Designing a nanobody against a LytTR family regulator

The target is a LytTR family transcriptional regulator from Chitinophagaceae, possibly just one domain of it.

Target sequence: MLKPFFVYQNKILIRINPEELVCLVAEKNYTKLFLTHKRYYLVRSTLTGILKKLPPEMFIKVHRAYAVSIFFMDKVDRDQLEIGGQSVPISRRYYTSVIEQLNIIE

The binder is a nanobody, numbered sequentially along its chain.

Starting sequence: QVQLQESGGGLVQAGGSLRLSCAASGRTDSIQAYGWFRKAPGKEREFVAAIFLKGGNTYYADSVKGRFAFSRDNAKNTVYLQMNSLKPEDTAVYYCVARGRYSDSSGPFDLELYWGQGTQVTVSS

Computed backbone of the complex, before any changes:
Amino acid sequence: MLKPFFVYQNKILIRINPEELVCLVAEKNYTKLFLTHKRYYLVRSTLTGILKKLPPEMFIKVHRAYAVSIFFMDKVDRDQLEIGGQSVPISRRYYTSVIEQLNIIE
Amino acid sequence: QVQLQESGGGLVQAGGSLRLSCAASGRTDSIQAYGWFRKAPGKEREFVAAIFLKGGNTYYADSVKGRFAFSRDNAKNTVYLQMNSLKPEDTAVYYCVARGRYSDSSGPFDLELYWGQGTQVTVSS
């Protein structure tokens, strides 16, 4: 289920639709949410906390600081993946679980 | 810049089959993936399936694995969702989605998302 959630931006609640969420990046004081159509939001919550509100079949944690939407991944290599031509690191700890979630072509 | 036209929805008995089509036009060379999402009354929108054009990888929600199959006709810029062993809980409006690159990408993760108008699938008992 792609349940929308809300985040504060400058005292205003903004609706986030998970199907528009491309990538989440944990930073020092916030998590940066990259959406389609050149949008992003800065959320004062942990990456793990936000992931609890997201469908686990669509969002994969690939690194301590990165989670990605399966719908937006282009390819997966041993130590990185691509989203729209952008490289995102995959740590060795997460590689096996990433591969297990992907539907491998026969 | 991309237009999507769904077809193939309708009324079907439980256990039956339907095949949805999604034809893309416009800047189709920018498309990197297609997806199907569905929305049932009183429920949140749900991911159903995706196909990535580079490599041909497919992904399915657990609720449809083994029953739904994604396919593509490269020559016609068209993707299909074959839906077998349909259940009443599959009743929903099904939306085709395409994602692609902006022609003038200027930041990380700059992607476009295009939605079709939806096609109704109704599964009766």
């Amino acid at each position: 289920m792609l349940k929308p959630f809300f985040v504060y931006q400058n005292k205003i609640l903004i609706r986030i639709n998970p199907e528009e969420l491309v990538c989440l990046v944990a930073e020092k004081n916030y998590t940066k949410l990259f959406l389609t159509h050149k949008r992003y939001y800065l959320v004062r919550s942990t990456l793990t906390g936000i992931l609890k509100k997201l469908p686990p079949e669509m969002f994969i944690k690939v690194h301590r600081a990165y989670a990605v939407s399966i719908f937006f991944m282009d390819k997966v290599d041993r130590d990185q993946l691509e989203i729209g031509g952008q490289s995102v690191p995959i740590s060795r700890r997460y590689y096996t679980s990433v591969i297990e979630q992907l539907n491998i072509i026969e | 810049q991309v237009q999507l036209q769904e077809s193939g929805g309708g009324l079907v008995q439980a256990g039956g089959s339907l095949r949805l089509s999604c034809a893309a036009s416009g800047r189709t060379d920018s498309i990197q993936a297609y997806g199907w999402f569905r929305k049932a009354p009183g429920k949140e929108r749900e991911f159903v399936a995706a196909i990535f054009l580079k490599g041909g990888n497919t992904y399915y929600a657990d609720s449809v694995k083994g029953r739904f199959a994604f396919s593509r006709d490269n020559a016609k810029n068209t993707v299909y969702l074959q839906m077998n062993s349909l259940k009443p809980e599959d009743t929903a409006v099904y939306y085709c989605v395409a994602r692609g690159r902006y022609s003038d990408s200027s930041g990380p993760f700059d992607l476009e998302l295009y939605w079709g108008q939806g096609t109704q699938v109704t599964v009766s008992s």

The site spans the target's helical F71 and F72, strand residues including C23, F34 and V88, and loops bearing H37, K38 and D74. The nanobody meets it with CDR3, CDR2 and part of its framework. All structures and binding changes here are computed predictions, not measurements. Each mutant is made from the current lead, initially the starting design, and compared with it.

Is E112N predicted to leave affinity unchanged? No, predicted affinity increases, and this becomes the lead. In CDR3, asparagine rests against target H37 as glutamate did, while binder R101 gains contact with target G84. A neutral side chain may suit this spot, though the contacts show no clear cause.

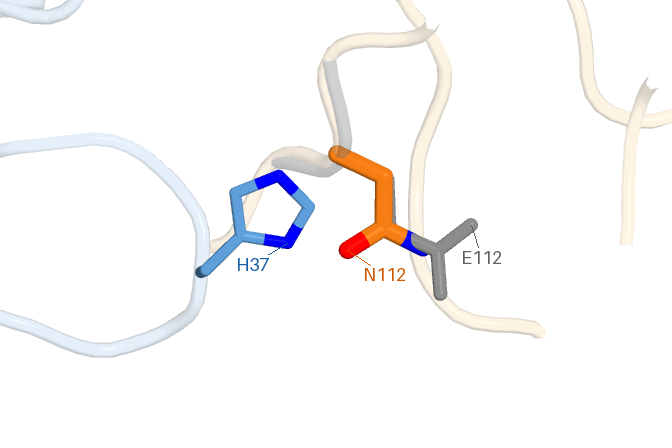
E112N beside target H37, with the old side chain gray, the new one orange and target residues blue. Dashes in these pictures mark polar contacts in a single prediction; a bond that most other predictions lack is treated as absent in the text.

Might V97R+S106D be expected to bind more poorly? Yes, far more poorly, and no reliable pose emerges. Both sit in CDR3, where V97 lies against target F71 and S106 has no steady contact. A long, charged arginine may fit badly against that ring, but the aspartate could also be responsible.

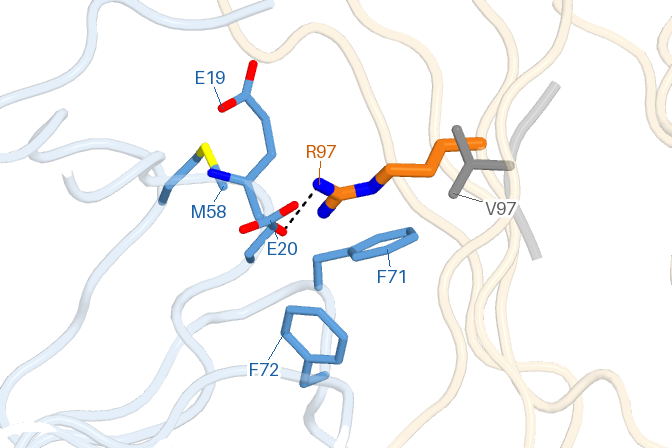
V97R with target E19, E20, M58, F71 and F72.

Is F52R predicted to be the better binder? Yes, and it is carried forward. The CDR2 phenylalanine lies against target I70, F71 and M73. Arginine instead touches target M73 and D74 and hydrogen-bonds to their backbone, while binder D104 gains a salt bridge to target K38. Exposed backbone beside an acidic residue plausibly suits a long, positive hydrogen-bond donor.

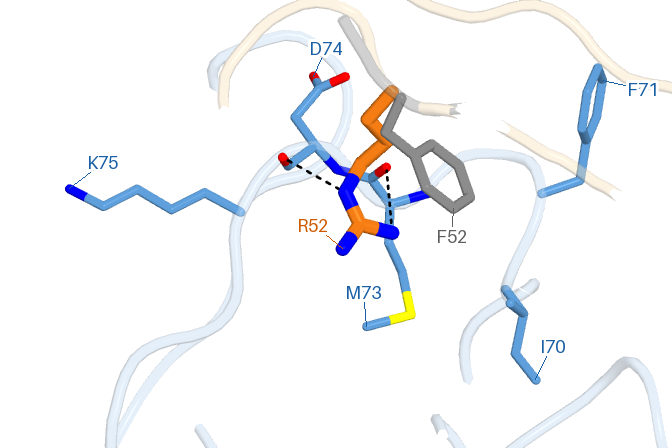
F52R with target I70, F71, M73, D74 and K75.

Is R101V predicted to enhance affinity, reduce it or be neutral? It is strongly affinity-reducing in the model, which cannot place the binder with confidence. In the current lead this CDR3 arginine has no steady target contact, so the interface does not explain the loss.

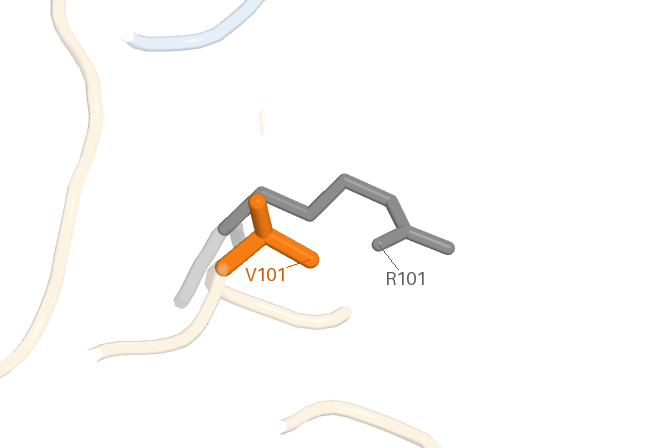
R101V, with no target residue close enough to be drawn.

Is R99Y+F109H+L113F likely to strengthen binding? No, it is predicted to weaken it greatly, leaving no dependable pose. All three are in CDR3. R99 forms a salt bridge with target D74 and hydrogen-bonds to the backbone of F71 through M73. F109 nestles among target C23, F34, I83, Q86 and V88, and L113 lies against target E20, T36, F71 and F72. Lost charge, a more polar ring and extra bulk could each contribute.

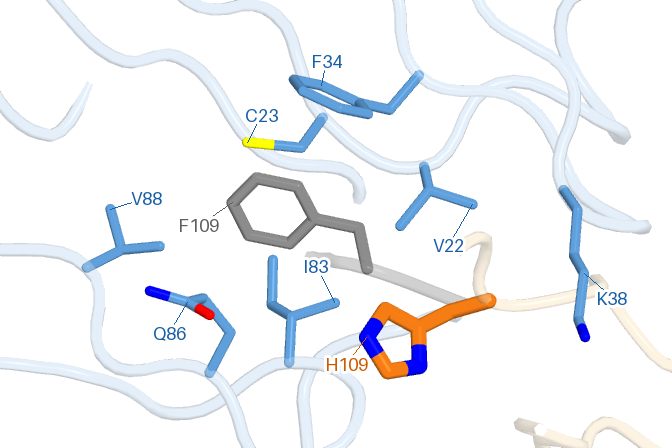
F109H, laid onto the earlier design's pose, with target V22, C23, F34, K38, I83, Q86 and V88.

Does G100V+L111V leave predicted affinity as it is? No, it rises, and both CDR3 replacements are kept. Position 100 has no steady target contact either way. V111 retains leucine's contacts with target V22, F72 and G84 and its backbone hydrogen bond to H37. Binder S106 and N112 gain hydrogen bonds to target K38 and H37, respectively, while a few contacts elsewhere lapse. The branched valines may settle the loop, but neither can be credited alone.

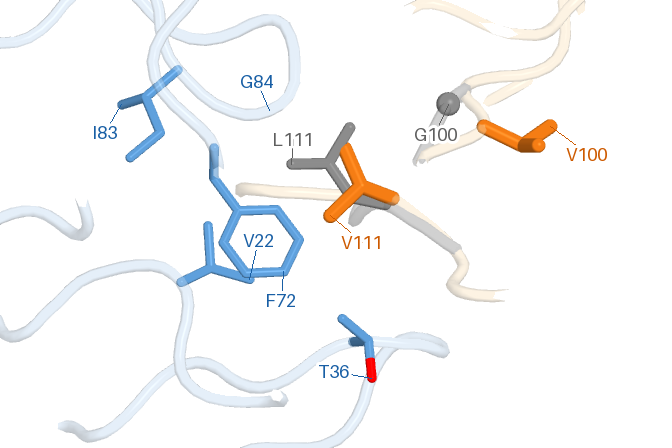
L111V and G100V with target V22, T36, F72, I83 and G84.

Should Y59S+F109L+L113N be expected to bind more poorly? Yes, much poorer binding is expected, and the pose is uncertain. In the lead, CDR2's Y59 touches target I70, F109 occupies the hydrophobic patch around target F34, and L113 covers target F71 and F72. Each replacement removes nonpolar surface, a plausible shared cause.

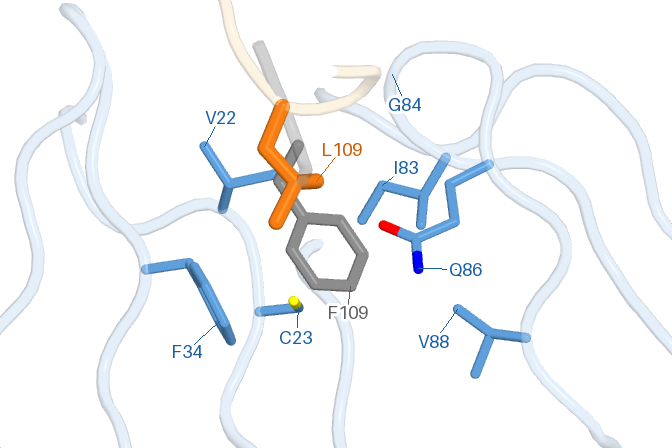
F109L with target V22, C23, F34, I83, G84, Q86 and V88.

Does R99D+F109S come out as the better binder? No, it is predicted worse. D99 still touches target F71 and F72, but loses arginine's backbone hydrogen bond and salt bridge and brings a negative charge near target D74. S109 gives up the hydrophobic patch for hydrogen bonds to the target backbone at L35 and H37 through R39. These apparently do not repay the combined losses.

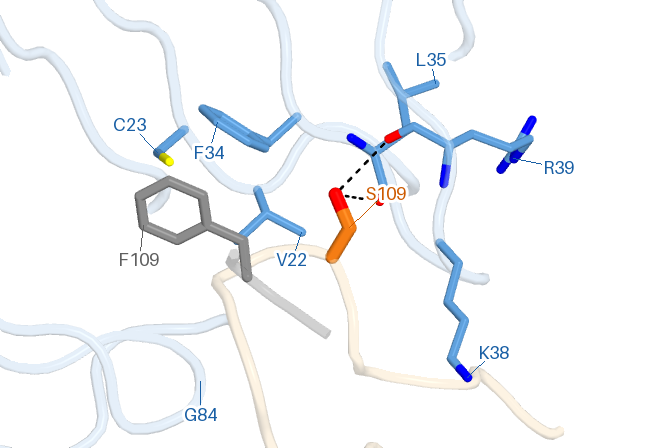
F109S with target V22, C23, F34, L35, K38, R39 and G84.

How does the model class R52N+N112D? As affinity-reducing. The shorter N52 hardly reaches target M73 and D74, whose backbone arginine bonds to. D112 stays against target H37 but loses the hydrogen bond, and binder S106 loses its bond to target K38. Both replacements sacrifice polar contacts, so either may matter.

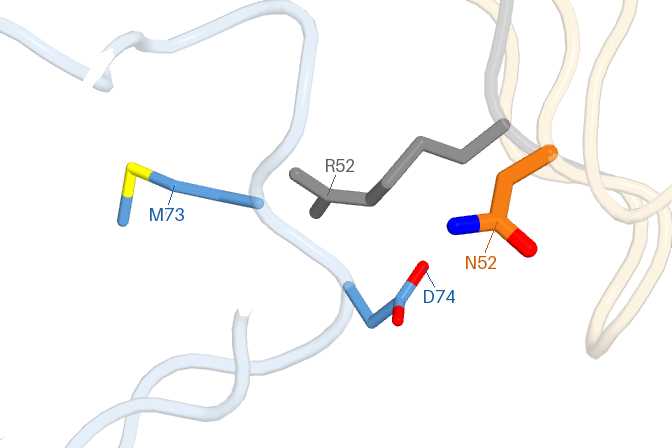
R52N with target M73 and D74.

Is Y59V+G107N likely to tighten binding? No, the prediction is far weaker binding, without a credible pose. Y59 rests on target I70 in the lead, while G107 in CDR3 only grazes target Q86. Valine may be too short to replace the ring, or asparagine may disturb the loop.

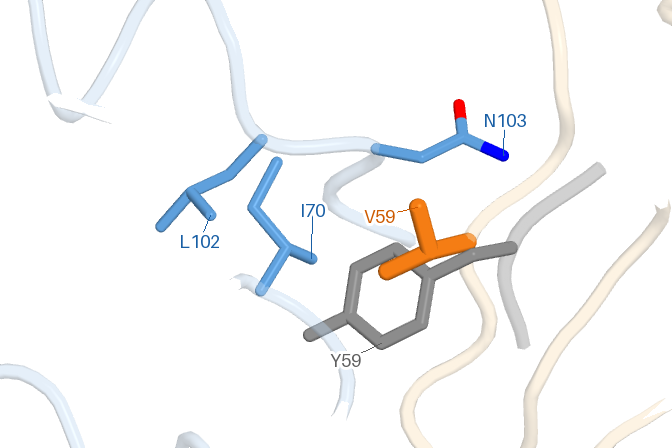
Y59V with target I70, L102 and N103.

Is affinity predicted to survive G35S+F109L+L113Y intact? No, it drops sharply, and the binder has no settled placement. G35 in CDR1 just brushes target F71, and L113 sits against F71 and F72, so larger side chains could crowd those rings. Leucine at 109 also offers less surface to the patch around target F34.

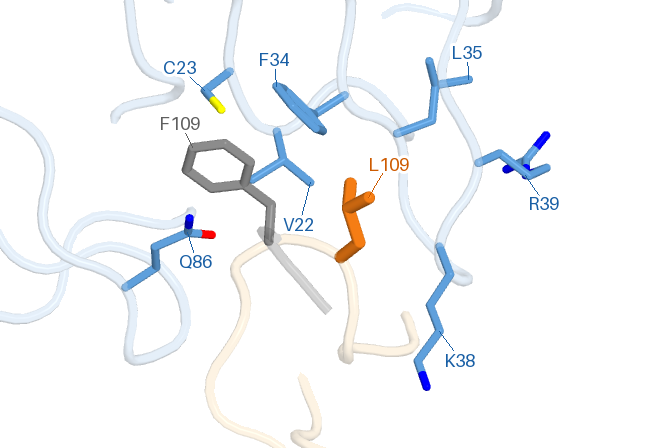
F109L with target V22, C23, F34, L35, K38, R39 and Q86.

Might G55S+R99V+G107F be expected to bind more poorly? No, it should bind better, and it becomes the lead. F107 spreads over target F34, K38, R39 and Y40, where glycine only grazed Q86. V99 keeps contact with target F71 and F72 while giving up arginine's polar bonds, and S55 in CDR2 makes no steady contact. The new aromatic packing is an appealing explanation, though it is not isolated. Evidently the salt bridge from 99 to target D74 is dispensable here.

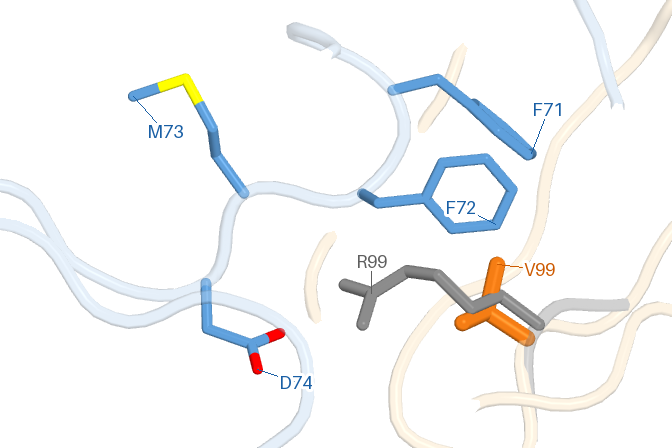
R99V with target F71, F72, M73 and D74.

Is R52F+F107E+F109M predicted to be the better binder? No, it is predicted far worse and adopts a different pose. In the lead, R52 bonds to the target backbone from F71 to M73 and pairs with D74; F52 lands on target E57, I60 and I70 instead. E107 and M109 have no steady contact, whereas both phenylalanines pack around target F34. Removing these anchors together probably unseats the binder.

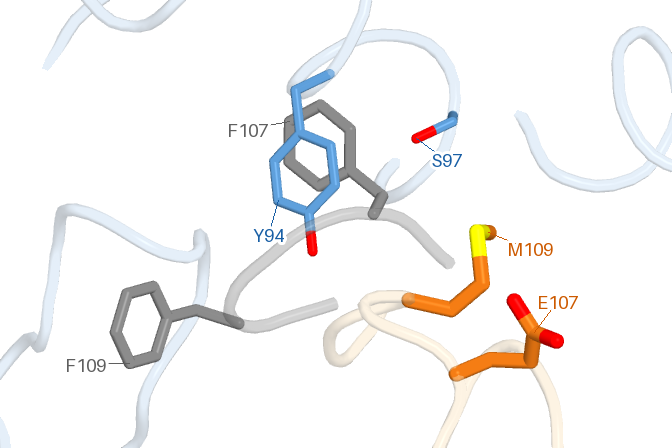
F109M and F107E, with the old binder laid onto the new pose, beside target Y94 and S97.

Would R52M+S55Y+P108Q be classed as enhancing, reducing or neutral? It reduces predicted affinity. M52 touches target F71 but cannot supply arginine's hydrogen bonds or salt bridge. Y55 newly reaches target K75, and Q108 in CDR3 keeps proline's contact with target F34 while adding Q86. The added contacts seem not to offset losing arginine's bonds or proline's rigidity.

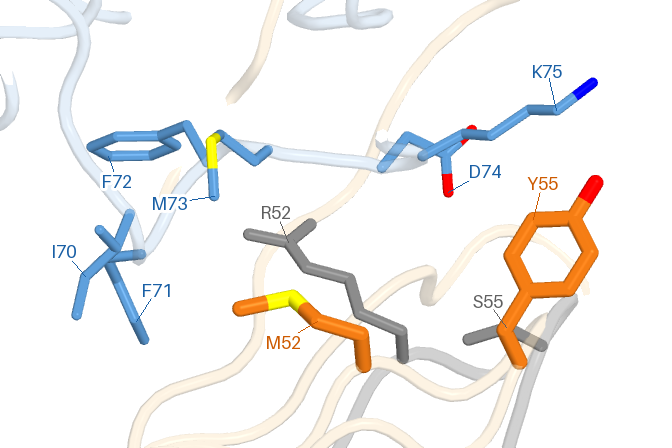
R52M and S55Y with target I70, F71, F72, M73, D74 and K75.

Is G56E+P108S+F109M likely to strengthen binding? No, the model suggests it weakens it. Position 56 in CDR2 has no steady contact before or after. S108 scarcely touches target F34, M109 keeps most of the hydrophobic patch but misses target V88, and binder F107 loses target F34 and R39. This stretch of CDR3 may hold its shape better with proline and phenylalanine.

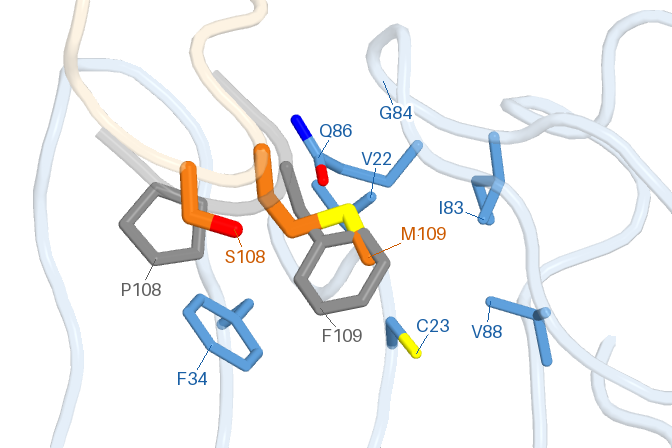
F109M and P108S with target V22, C23, F34, I83, G84, Q86 and V88.

Does R101L leave predicted affinity intact? Yes, it is about the same, and the lead stays as it is. Leucine lies against target G84 and G85 just as arginine now does, and binder Y60 gains contact with target I105. Positive charge appears unnecessary at 101 in this design.

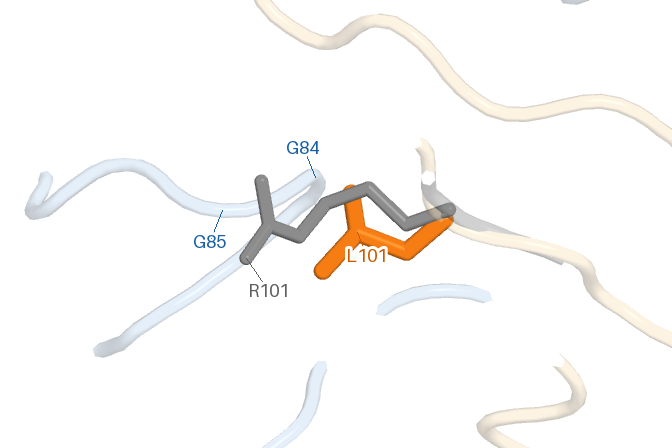
R101L with target G84 and G85.

Might K54S+R101V+Y102P be expected to bind more poorly? No, better binding is expected, and all three are carried forward. In CDR2, S54 hydrogen-bonds to target D74, where lysine had no steady contact. V101 keeps target G84 but loses G85, and position 102 in CDR3 makes no steady contact either way. The new bond may help, and proline may stiffen the loop. R101V alone was very damaging in an earlier lead, so its effect seems to depend on the surrounding sequence.

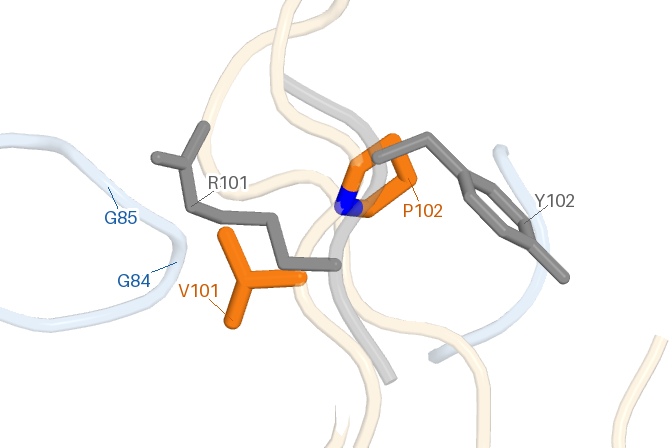
R101V and Y102P with target G84 and G85.

Is G35R+N112Y+L113G predicted to be the better binder? No, it is predicted far worse. R35 reaches target F71, F72 and the backbone of E19, but binder F37, A50 and V97 all lose target F71. Y112 touches target H37 and K38 without asparagine's hydrogen bond. G113 keeps the backbone bond to target H37 but loses leucine's packing on T36, F71 and F72. Disrupted packing around these two target rings is a likely cause.

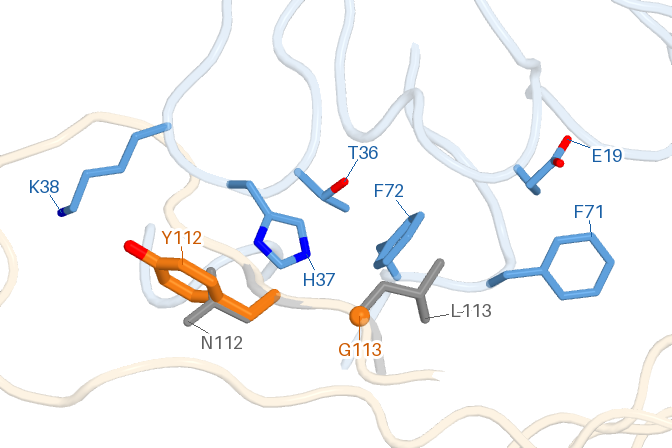
L113G and N112Y with target E19, T36, H37, K38, F71 and F72.

The best design overall carries F52R+K54S+G55S+R99V+G100V+R101V+Y102P+G107F+L111V+E112N. It is predicted to bind far better than the starting design, with a confidently modelled interface.

Final sequence: QVQLQESGGGLVQAGGSLRLSCAASGRTDSIQAYGWFRKAPGKEREFVAAIRLSSGNTYYADSVKGRFAFSRDNAKNTVYLQMNSLKPEDTAVYYCVAVVVPSDSSFPFDVNLYWGQGTQVTVSS

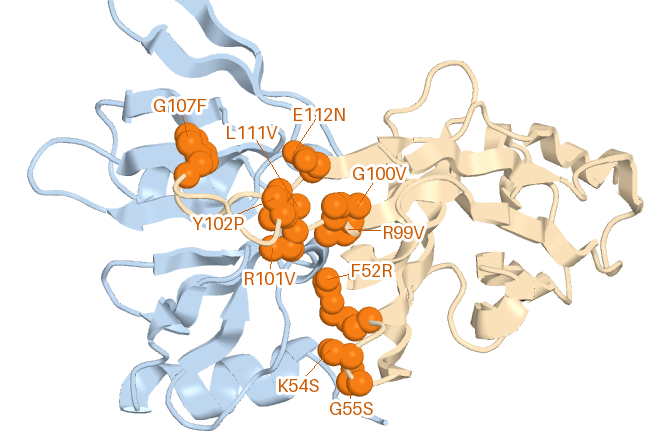
The whole final complex, with the target pale blue, the binder pale orange and side chains that differ from the start as orange spheres.

The predictions favor nonpolar cover for target F71 and F72, supplied by binder F37, F47, A50, V97, V99, V111 and L113. Around target F34 they favor aromatic rings at binder 107 and 109, with proline between them. Target D74 and the neighboring backbone suit hydrogen-bond donors, namely arginine at binder 52 and serine at 54. Target H37 takes backbone bonds from binder 111 and 113 and suits a neutral asparagine at 112. Binder D110 and R45, never varied, form salt bridges with target K38 and E19.

The predictions argue against replacing binder F109 or L113, losing R52, shrinking Y59, or putting arginine at 35 or 97 beside target F71. Those warnings come from combined replacements, so they are less certain for any one position. Extra contacts alone are no guide: mutants that gain them while giving up these anchors still fare worse in the model.